# Design review of a nanobody against an MPN domain protein

The site posed a problem of mixed chemistry: a binder had to cover exposed aliphatic and aromatic side chains while accommodating the charged residues around them. The target was an MPN domain-containing protein from unclassified Acidobacteriota, and the binder was a 123-residue nanobody.

Target sequence: MIKIPASLLRQIYDHTEQSYPYECCGLLIGTSDEDKNHSVHAFRQCKNLNTERARDRYLMDPVDYLRATREFENGPWDIIGVYHSHPDHPSRASQTDTDRAMEIMATAWSYVIVSVQNGTVAGAQSWVLNESERKFYEEPLVSVPEEGESK

Starting nanobody: EVQLLESGGGEVQPGGSLRLSCAASGFTISSSYVSWYRQAPGKQREWVSTIFDNGIKVYAESVKGRFTISRDNAKNTLYLQMSSLRAEDTAVYYCAKNYDNWFIFFPFTADYWGQGTLVTVKP

Computed backbone of the complex, before any changes:
Amino acid sequence: MIKIPASLLRQIYDHTEQSYPYECCGLLIGTSDEDKNHSVHAFRQCKNLNTERARDRYLMDPVDYLRATREFENGPWDIIGVYHSHPDHPSRASQTDTDRAMEIMATAWSYVIVSVQNGTVAGAQSWVLNESERKFYEEPLVSVPEEGESK
Amino acid sequence: EVQLLESGGGEVQPGGSLRLSCAASGFTISSSYVSWYRQAPGKQREWVSTIFDNGIKVYAESVKGRFTISRDNAKNTLYLQMSSLRAEDTAVYYCAKNYDNWFIFFPFTADYWGQGTLVTVKP
């Protein structure tokens, strides 16, 4: 399960809509428990280096990834997942998404996919990779209200 | 069989220039993600630069503006042109083949590595 504060989820959606019709991506920052339940506390937009629509893929700028790693390495939060948008496609994980996750060994991450239909968010789903089956399974994505404190 | 062979290392004065080459076989550089890494004595290996299959080039912040990655597709060879060299650039430099189809590029996730070539920038 992944929990995202409603305000952060709206900001992620804004990023996906502003990037339409191109795929966008970014990093999810927060905490994990022993059962791989994730709580998002922050996110970082990342540059998508692939601007070619015909290839239906995105490529996160490694400078953005390395900056996020340095920013959070000495604090209570870690990189716990990634988001990317599917312009005019469902929020389902593809075989390409599965192959990429297996290659980078980021099997503990949440993979949030935001479907953007005709410039507007149509929905979002979160996925977790099962290593032994080499297959993504959906996990609950829970938008949580602000509880009067923010970090 | 994938092989990567670096050459062009040597000694150079501060502010000098050097060009590294990496001859590749067993795969096509122009359709792959290929990178340069370096490892200074007693340090962790660090990412330097990548050229992607679409020709986009990216650089670590420490070398941006001084180093240029390039490839010669006819020779299946990767290059690193280094200029304005500093003492902190002293390292063994490695070329590497990264996994294809990355949506997140992790600087430490190379599939195949060369043997390395030493670059020494004199104090």

All structures and effects described here came from computational prediction, and none was measured. Numbering runs sequentially along each chain and follows no antibody scheme.

In the starting model, the nanobody's CDR2 loop lay against target Leu49, Leu59 and Pro62, and its CDR3 loop reached target residues including Tyr65, Leu66 and Trp109. Framework residues met the target helix that begins at Pro62. Each step made replacements in the parent sequence, meaning the best design up to that point.

Step 1. Phe52→Tyr in CDR2 and Pro107→Gly in CDR3 greatly weakened predicted binding. Phe52 had rested on target Leu49 and Leu59, and Pro107 on target Tyr65 and Leu66, but the variant could not be placed reliably. A hydroxyl among leucines or a more flexible loop could each have been responsible.

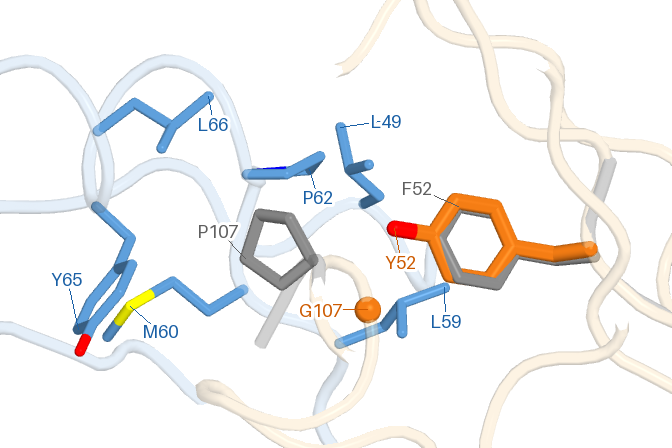
Phe52→Tyr and Pro107→Gly near target Leu49, Leu59, Tyr65 and Leu66, with old side chains in gray, new ones in orange and target residues in blue. Only one of the repeated predictions is pictured each time, with dashes for its possible hydrogen bonds; some don't hold up in repeat predictions, and the text doesn't count them.

Step 2. Predicted affinity after Phe52→Trp in CDR2 and Tyr99→Lys in CDR3 stood far below that of the parent sequence. No dependable binding geometry emerged, although lysine might have complemented target Glu103, which Tyr99 had contacted. The indole may have been too bulky for the space by the target leucines, but its effect was not isolated.

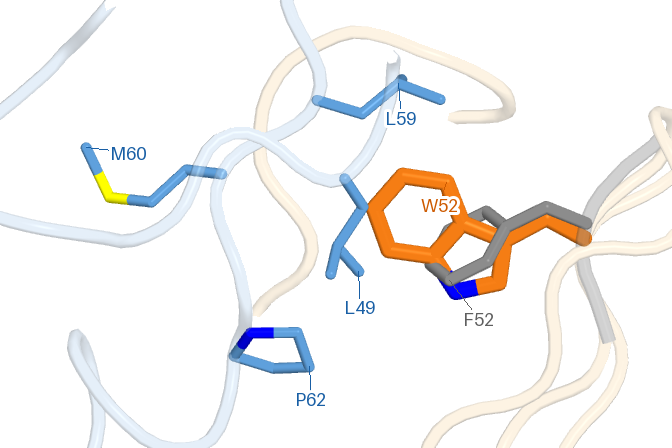
Phe52→Trp beside target Leu49, Leu59, Met60 and Pro62.

Step 3. Carrying Tyr99→Val and Phe108→Gln in CDR3, the modelled complex appeared more stable than that of the parent sequence. Val99 only grazed target Glu103, where tyrosine had packed, while Gln108 brushed target Tyr65 and Leu66, where phenylalanine had made no lasting contact. These light contacts did not explain the gain. Both replacements were carried forward.

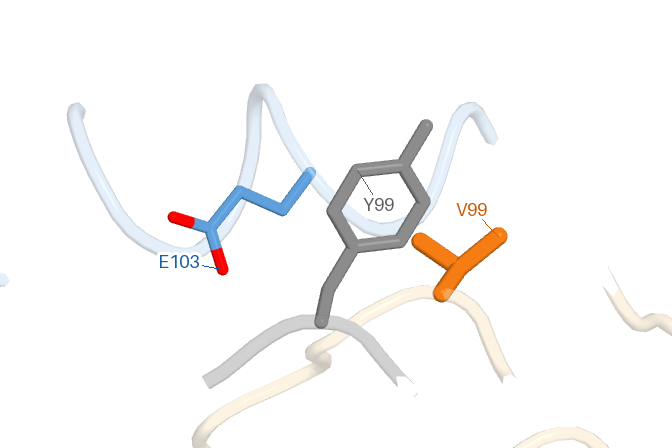
Tyr99→Val beside target Glu103.

Step 4. With Asp100→Ser and Asn101→Arg in CDR3, computed binding went down sharply. In the parent sequence, Asp100 had lightly touched target Glu103, and Asn101 had leaned on target Ile104. The variant's position was uncertain, possibly because a long cationic side chain was poorly suited to the neighborhood of target Arg57 and Arg100.

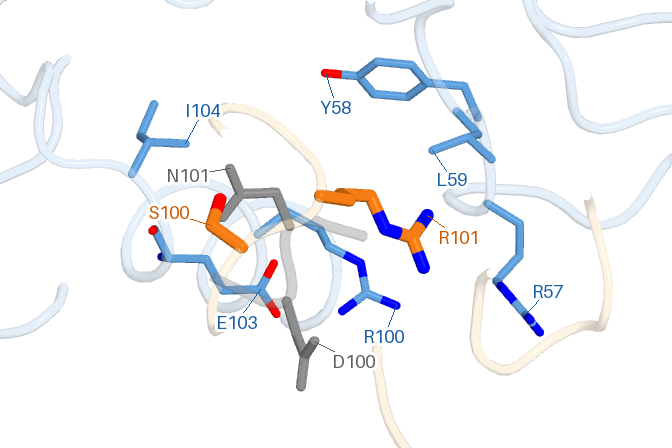
Asp100→Ser and Asn101→Arg near target Arg57, Arg100, Glu103 and Ile104.

Step 5. For Ile56→Glu in CDR2 and Gln108→Phe in CDR3, binding was expected to fall steeply. Ile56 had covered target Leu49 and Gln108 had skimmed the target helix, whereas the variant gave no trustworthy complex. Placing a carboxylate against leucine was a plausible cost, though the variant also undid part of step 3.

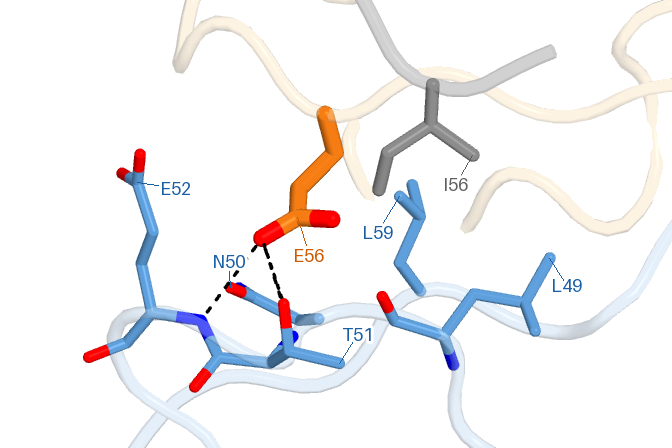
Ile56→Glu near target Leu49, Asn50 and Glu52.

Step 6. In the variant with Asn54→Glu and Ile56→Thr in CDR2 and Pro107→Ile in CDR3, predicted recognition was much poorer than in the parent sequence. Asn54 had been at the fringe near target Asn50 and Arg55, Ile56 on target Leu49, and Pro107 against target Pro62, Tyr65 and Leu66. The new contacts could not be established, but disturbing two nonpolar contacts at once may have explained the loss.

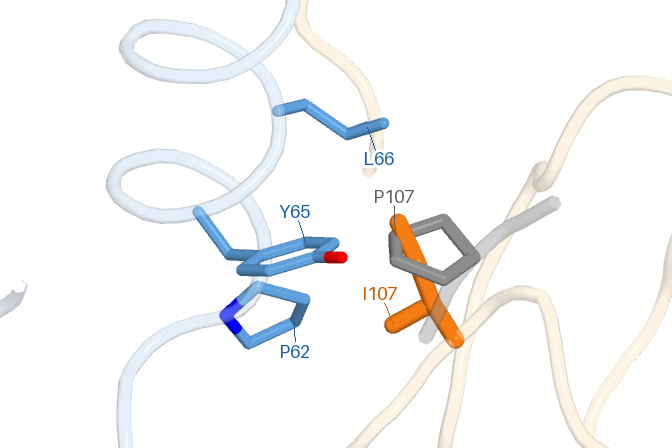
Pro107→Ile beside target Pro62, Tyr65 and Leu66.

Step 7. Asn101→Tyr, Trp102→Phe and Phe103→Tyr in CDR3 severely weakened modelled binding. Asn101 had met target Ile104, and Trp102 had lain on target Arg57 and Arg100. Phe103 had sat among target Tyr58, Arg100, Ala101, Ile104 and Tyr111, with a backbone hydrogen bond to target Met60. The variant had no reliable placement, and burial of a new hydroxyl at position 103 was only one possible cause.

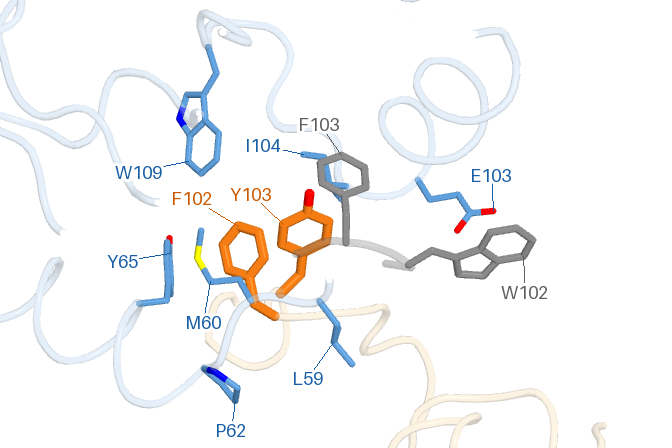
Trp102→Phe and Phe103→Tyr, with the variant laid onto the earlier design's pose, near target Leu59, Met60, Ile104 and Trp109.

Step 8. Computed affinity after Asn54→Asp in CDR2 and Asp100→His in CDR3 stood far below that of the parent sequence. Both original residues had made only glancing contacts, yet the variant found no convincing orientation. The contacts did not account for so large a loss.

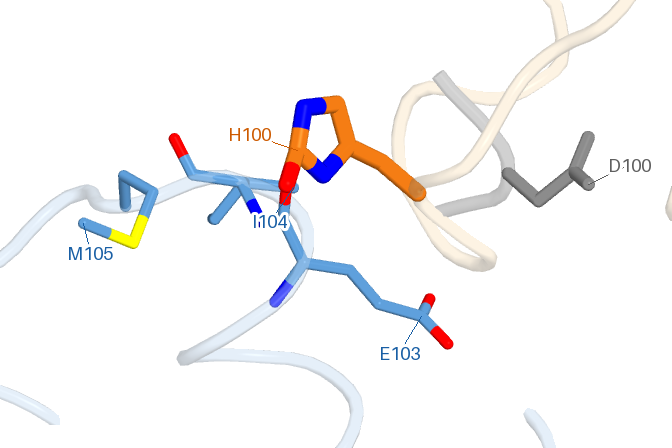
Asp100→His near target Glu103, Ile104 and Met105.

Step 9. Carrying Asp100→Ser and Gln108→Ile in CDR3, the predicted complex appeared less stable than that of the parent sequence. Ser100 grazed target Glu103 as aspartate had, and Ile108 packed on target Tyr65 more fully than glutamine had, so the contacts offered no clear reason. Ser100 was compatible with a defined complex here, hinting that Arg101 had contributed to the larger loss in step 4.

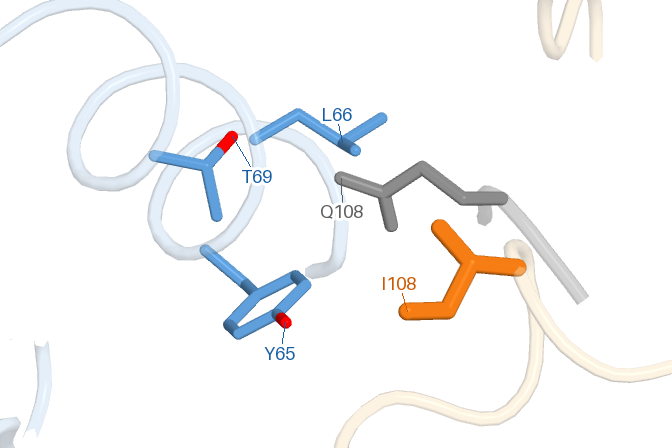
Gln108→Ile beside target Tyr65, Leu66 and Thr69.

Step 10. With Trp102→Gly, Phe103→Leu and Thr109→Val in CDR3, predicted binding went up. Gly102 kept only a light touch on target Arg57, and Leu103 packed against target Asp97, Arg100 and Tyr111. Val109 just reached target Met105, where threonine had made no steady contact. Binder Asn101 also gained a hydrogen bond to target Glu103, and binder Phe106 gained packing on target Met105. Smaller side chains may have let the loop settle differently, although no single replacement could be credited. All three were kept.

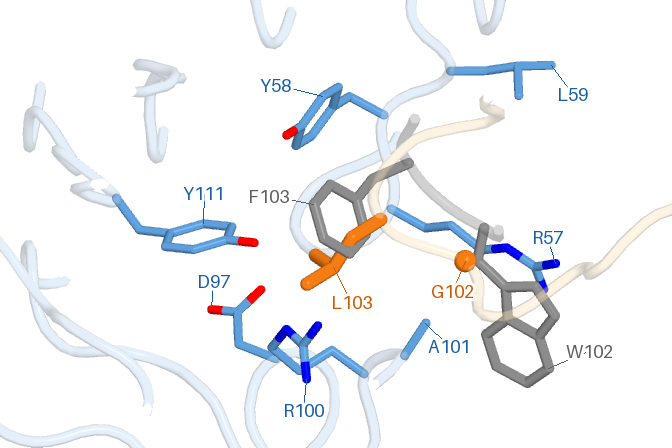
Trp102→Gly and Phe103→Leu near target Arg57, Asp97, Arg100 and Tyr111.

Step 11. For Val58→Asn in CDR2 and Val99→Asn in CDR3, binding was expected to fall a long way. Val58 had spanned target Leu49 and Pro62, whereas Asn58 kept Pro62, lost Leu49 and hydrogen-bonded to target Asp61. Position 99 remained marginal, and the contacts that binder Asn101 and Phe106 had just gained disappeared. The new hydrogen bond apparently did not repay these losses.

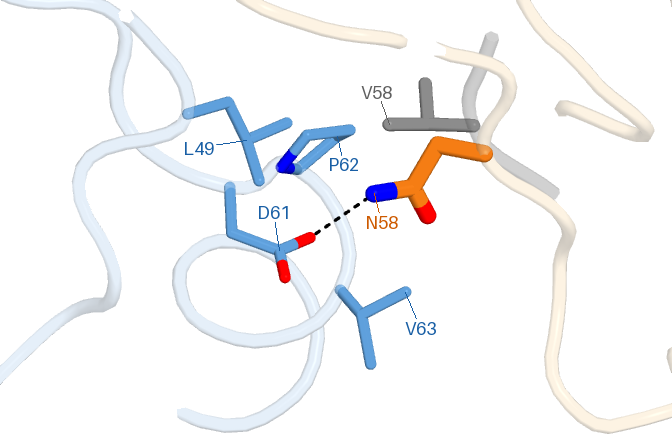
Val58→Asn beside target Leu49, Asp61 and Pro62.

Step 12. In the variant with Ile56→Ser and Val58→Gln in CDR2 and Gly102→Ile in CDR3, modelled recognition was far poorer than in the parent sequence. No credible arrangement was found. Two binder residues that had covered target Leu49 became polar, a likely cost, while isoleucine may have crowded the loop where glycine had skirted target Arg57.

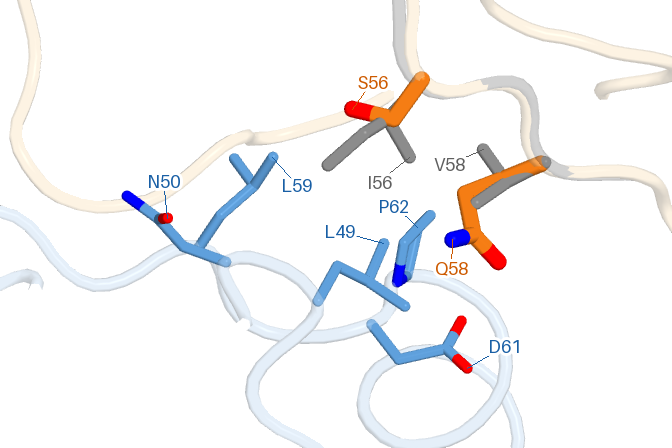
Ile56→Ser and Val58→Gln, with the variant laid onto the earlier design's pose, near target Leu49, Leu59 and Pro62.

Step 13. Asn101→Gln and Phe105→Ile in CDR3 greatly weakened predicted binding. Gln101 rested on target Glu103 without asparagine's hydrogen bond, while Ile105 still met target Pro62. Binder Leu103, Ile104 and Phe106 lost their packing on target Asp97, Trp109 and Met105 respectively, suggesting that the disturbance had spread along the loop.

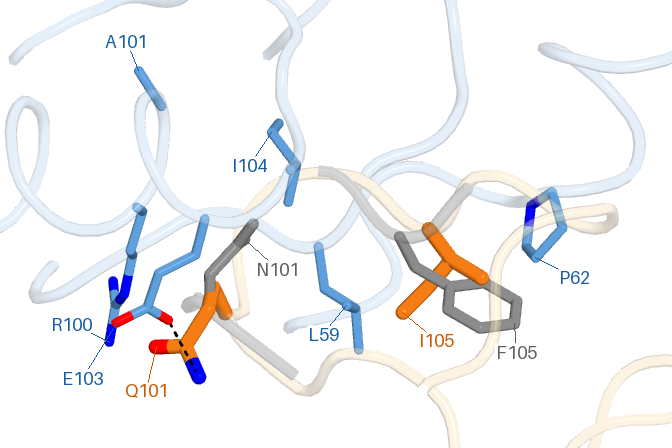
Asn101→Gln and Phe105→Ile near target Leu59, Pro62 and Glu103.

Step 14. Predicted affinity after Asn54→Ile in CDR2 and Val99→Tyr in CDR3 stood above that of the parent sequence. Position 54, without a steady contact in the parent sequence, now brushed target Asn50, while the restored Tyr99 gave up valine's faint contact with target Glu103. Binder Gln108 gained a hydrogen bond to target Tyr65, so the benefit may have been indirect. Both replacements were carried forward.

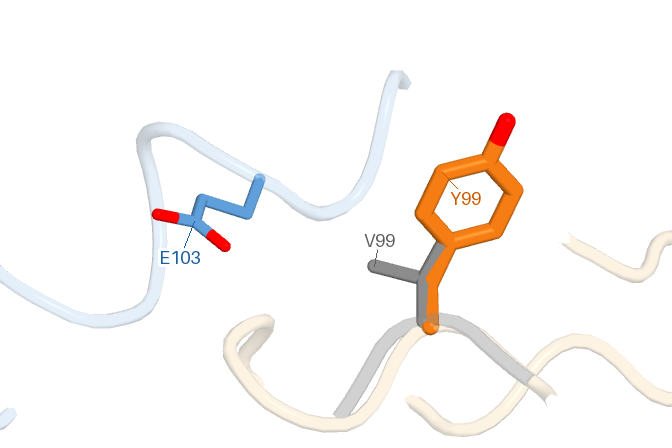
Val99→Tyr shown with target Glu103.

Step 15. Carrying Asp53→Tyr and Ile54→Gln in CDR2, the modelled complex appeared less stable than that of the parent sequence. Asp53 had formed a salt bridge with target Arg57, which Tyr53 scarcely reached, and Gln54 lost the light touch on target Asn50. The hydrogen bonds from binder Tyr33 to target Arg57 and from binder Gln108 to target Tyr65 also disappeared. Loss of the charge pair was a reasonable but unisolated explanation.

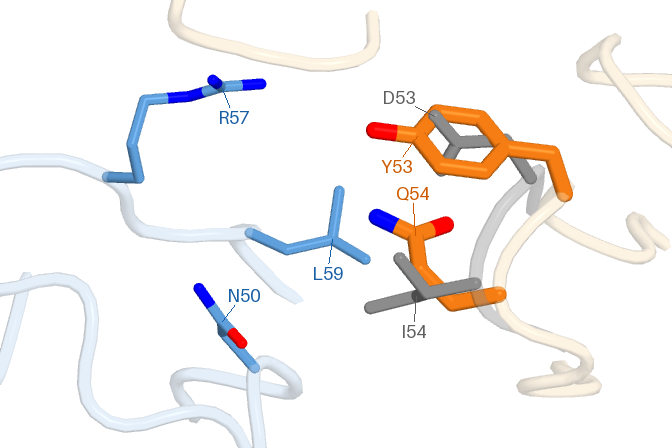
Asp53→Tyr and Ile54→Gln near target Asn50, Arg57 and Leu59.

The best design overall came from step 14. It had a confidently modelled interface and was predicted to bind far better than the start. It carried Asn54→Ile, Trp102→Gly, Phe103→Leu, Phe108→Gln and Thr109→Val, with position 99 back at tyrosine.

Final nanobody: EVQLLESGGGEVQPGGSLRLSCAASGFTISSSYVSWYRQAPGKQREWVSTIFDIGIKVYAESVKGRFTISRDNAKNTLYLQMSSLRAEDTAVYYCAKNYDNGLIFFPQVADYWGQGTLVTVKP

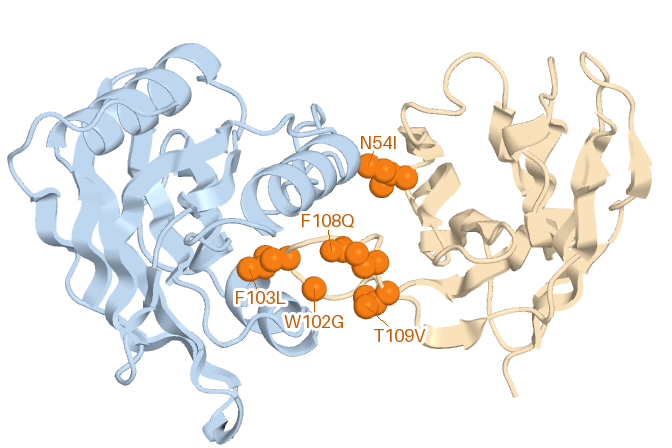
The whole final complex, with the target in pale blue, the binder in pale orange and the side chains that differ from the start as orange spheres.

The predictions favored a binder that covered the target's nonpolar surface with nonpolar side chains. Binder Phe52, Ile56 and Val58 covered target Leu59, Leu49 and Pro62, and framework Trp47 lay on target Pro62, Val63 and Leu66. In CDR3, Leu103 met target Tyr111 and Phe136, and Ile104 met target Tyr58, Val82 and Trp109. The rings of binder Phe105, Phe106 and Pro107 together covered the surface around target Pro62 and Tyr65.

Around this core, the favored design supplied specific polar partners: acidic Asp53 and the hydrogen-bonding Tyr33 for target Arg57, acidic Glu61 for target Arg67, and Gln108 for target Tyr65. Smaller residues at binder positions 102 and 103 were favored in combination with Val109.

The predictions disfavored variants with polar residues at binder positions 56 or 58, larger aromatics at 52, or replacements of Asp53, Asp100, Asn101, Phe105 or Pro107. Every step combined replacements, so these preferences for individual positions remained inferences.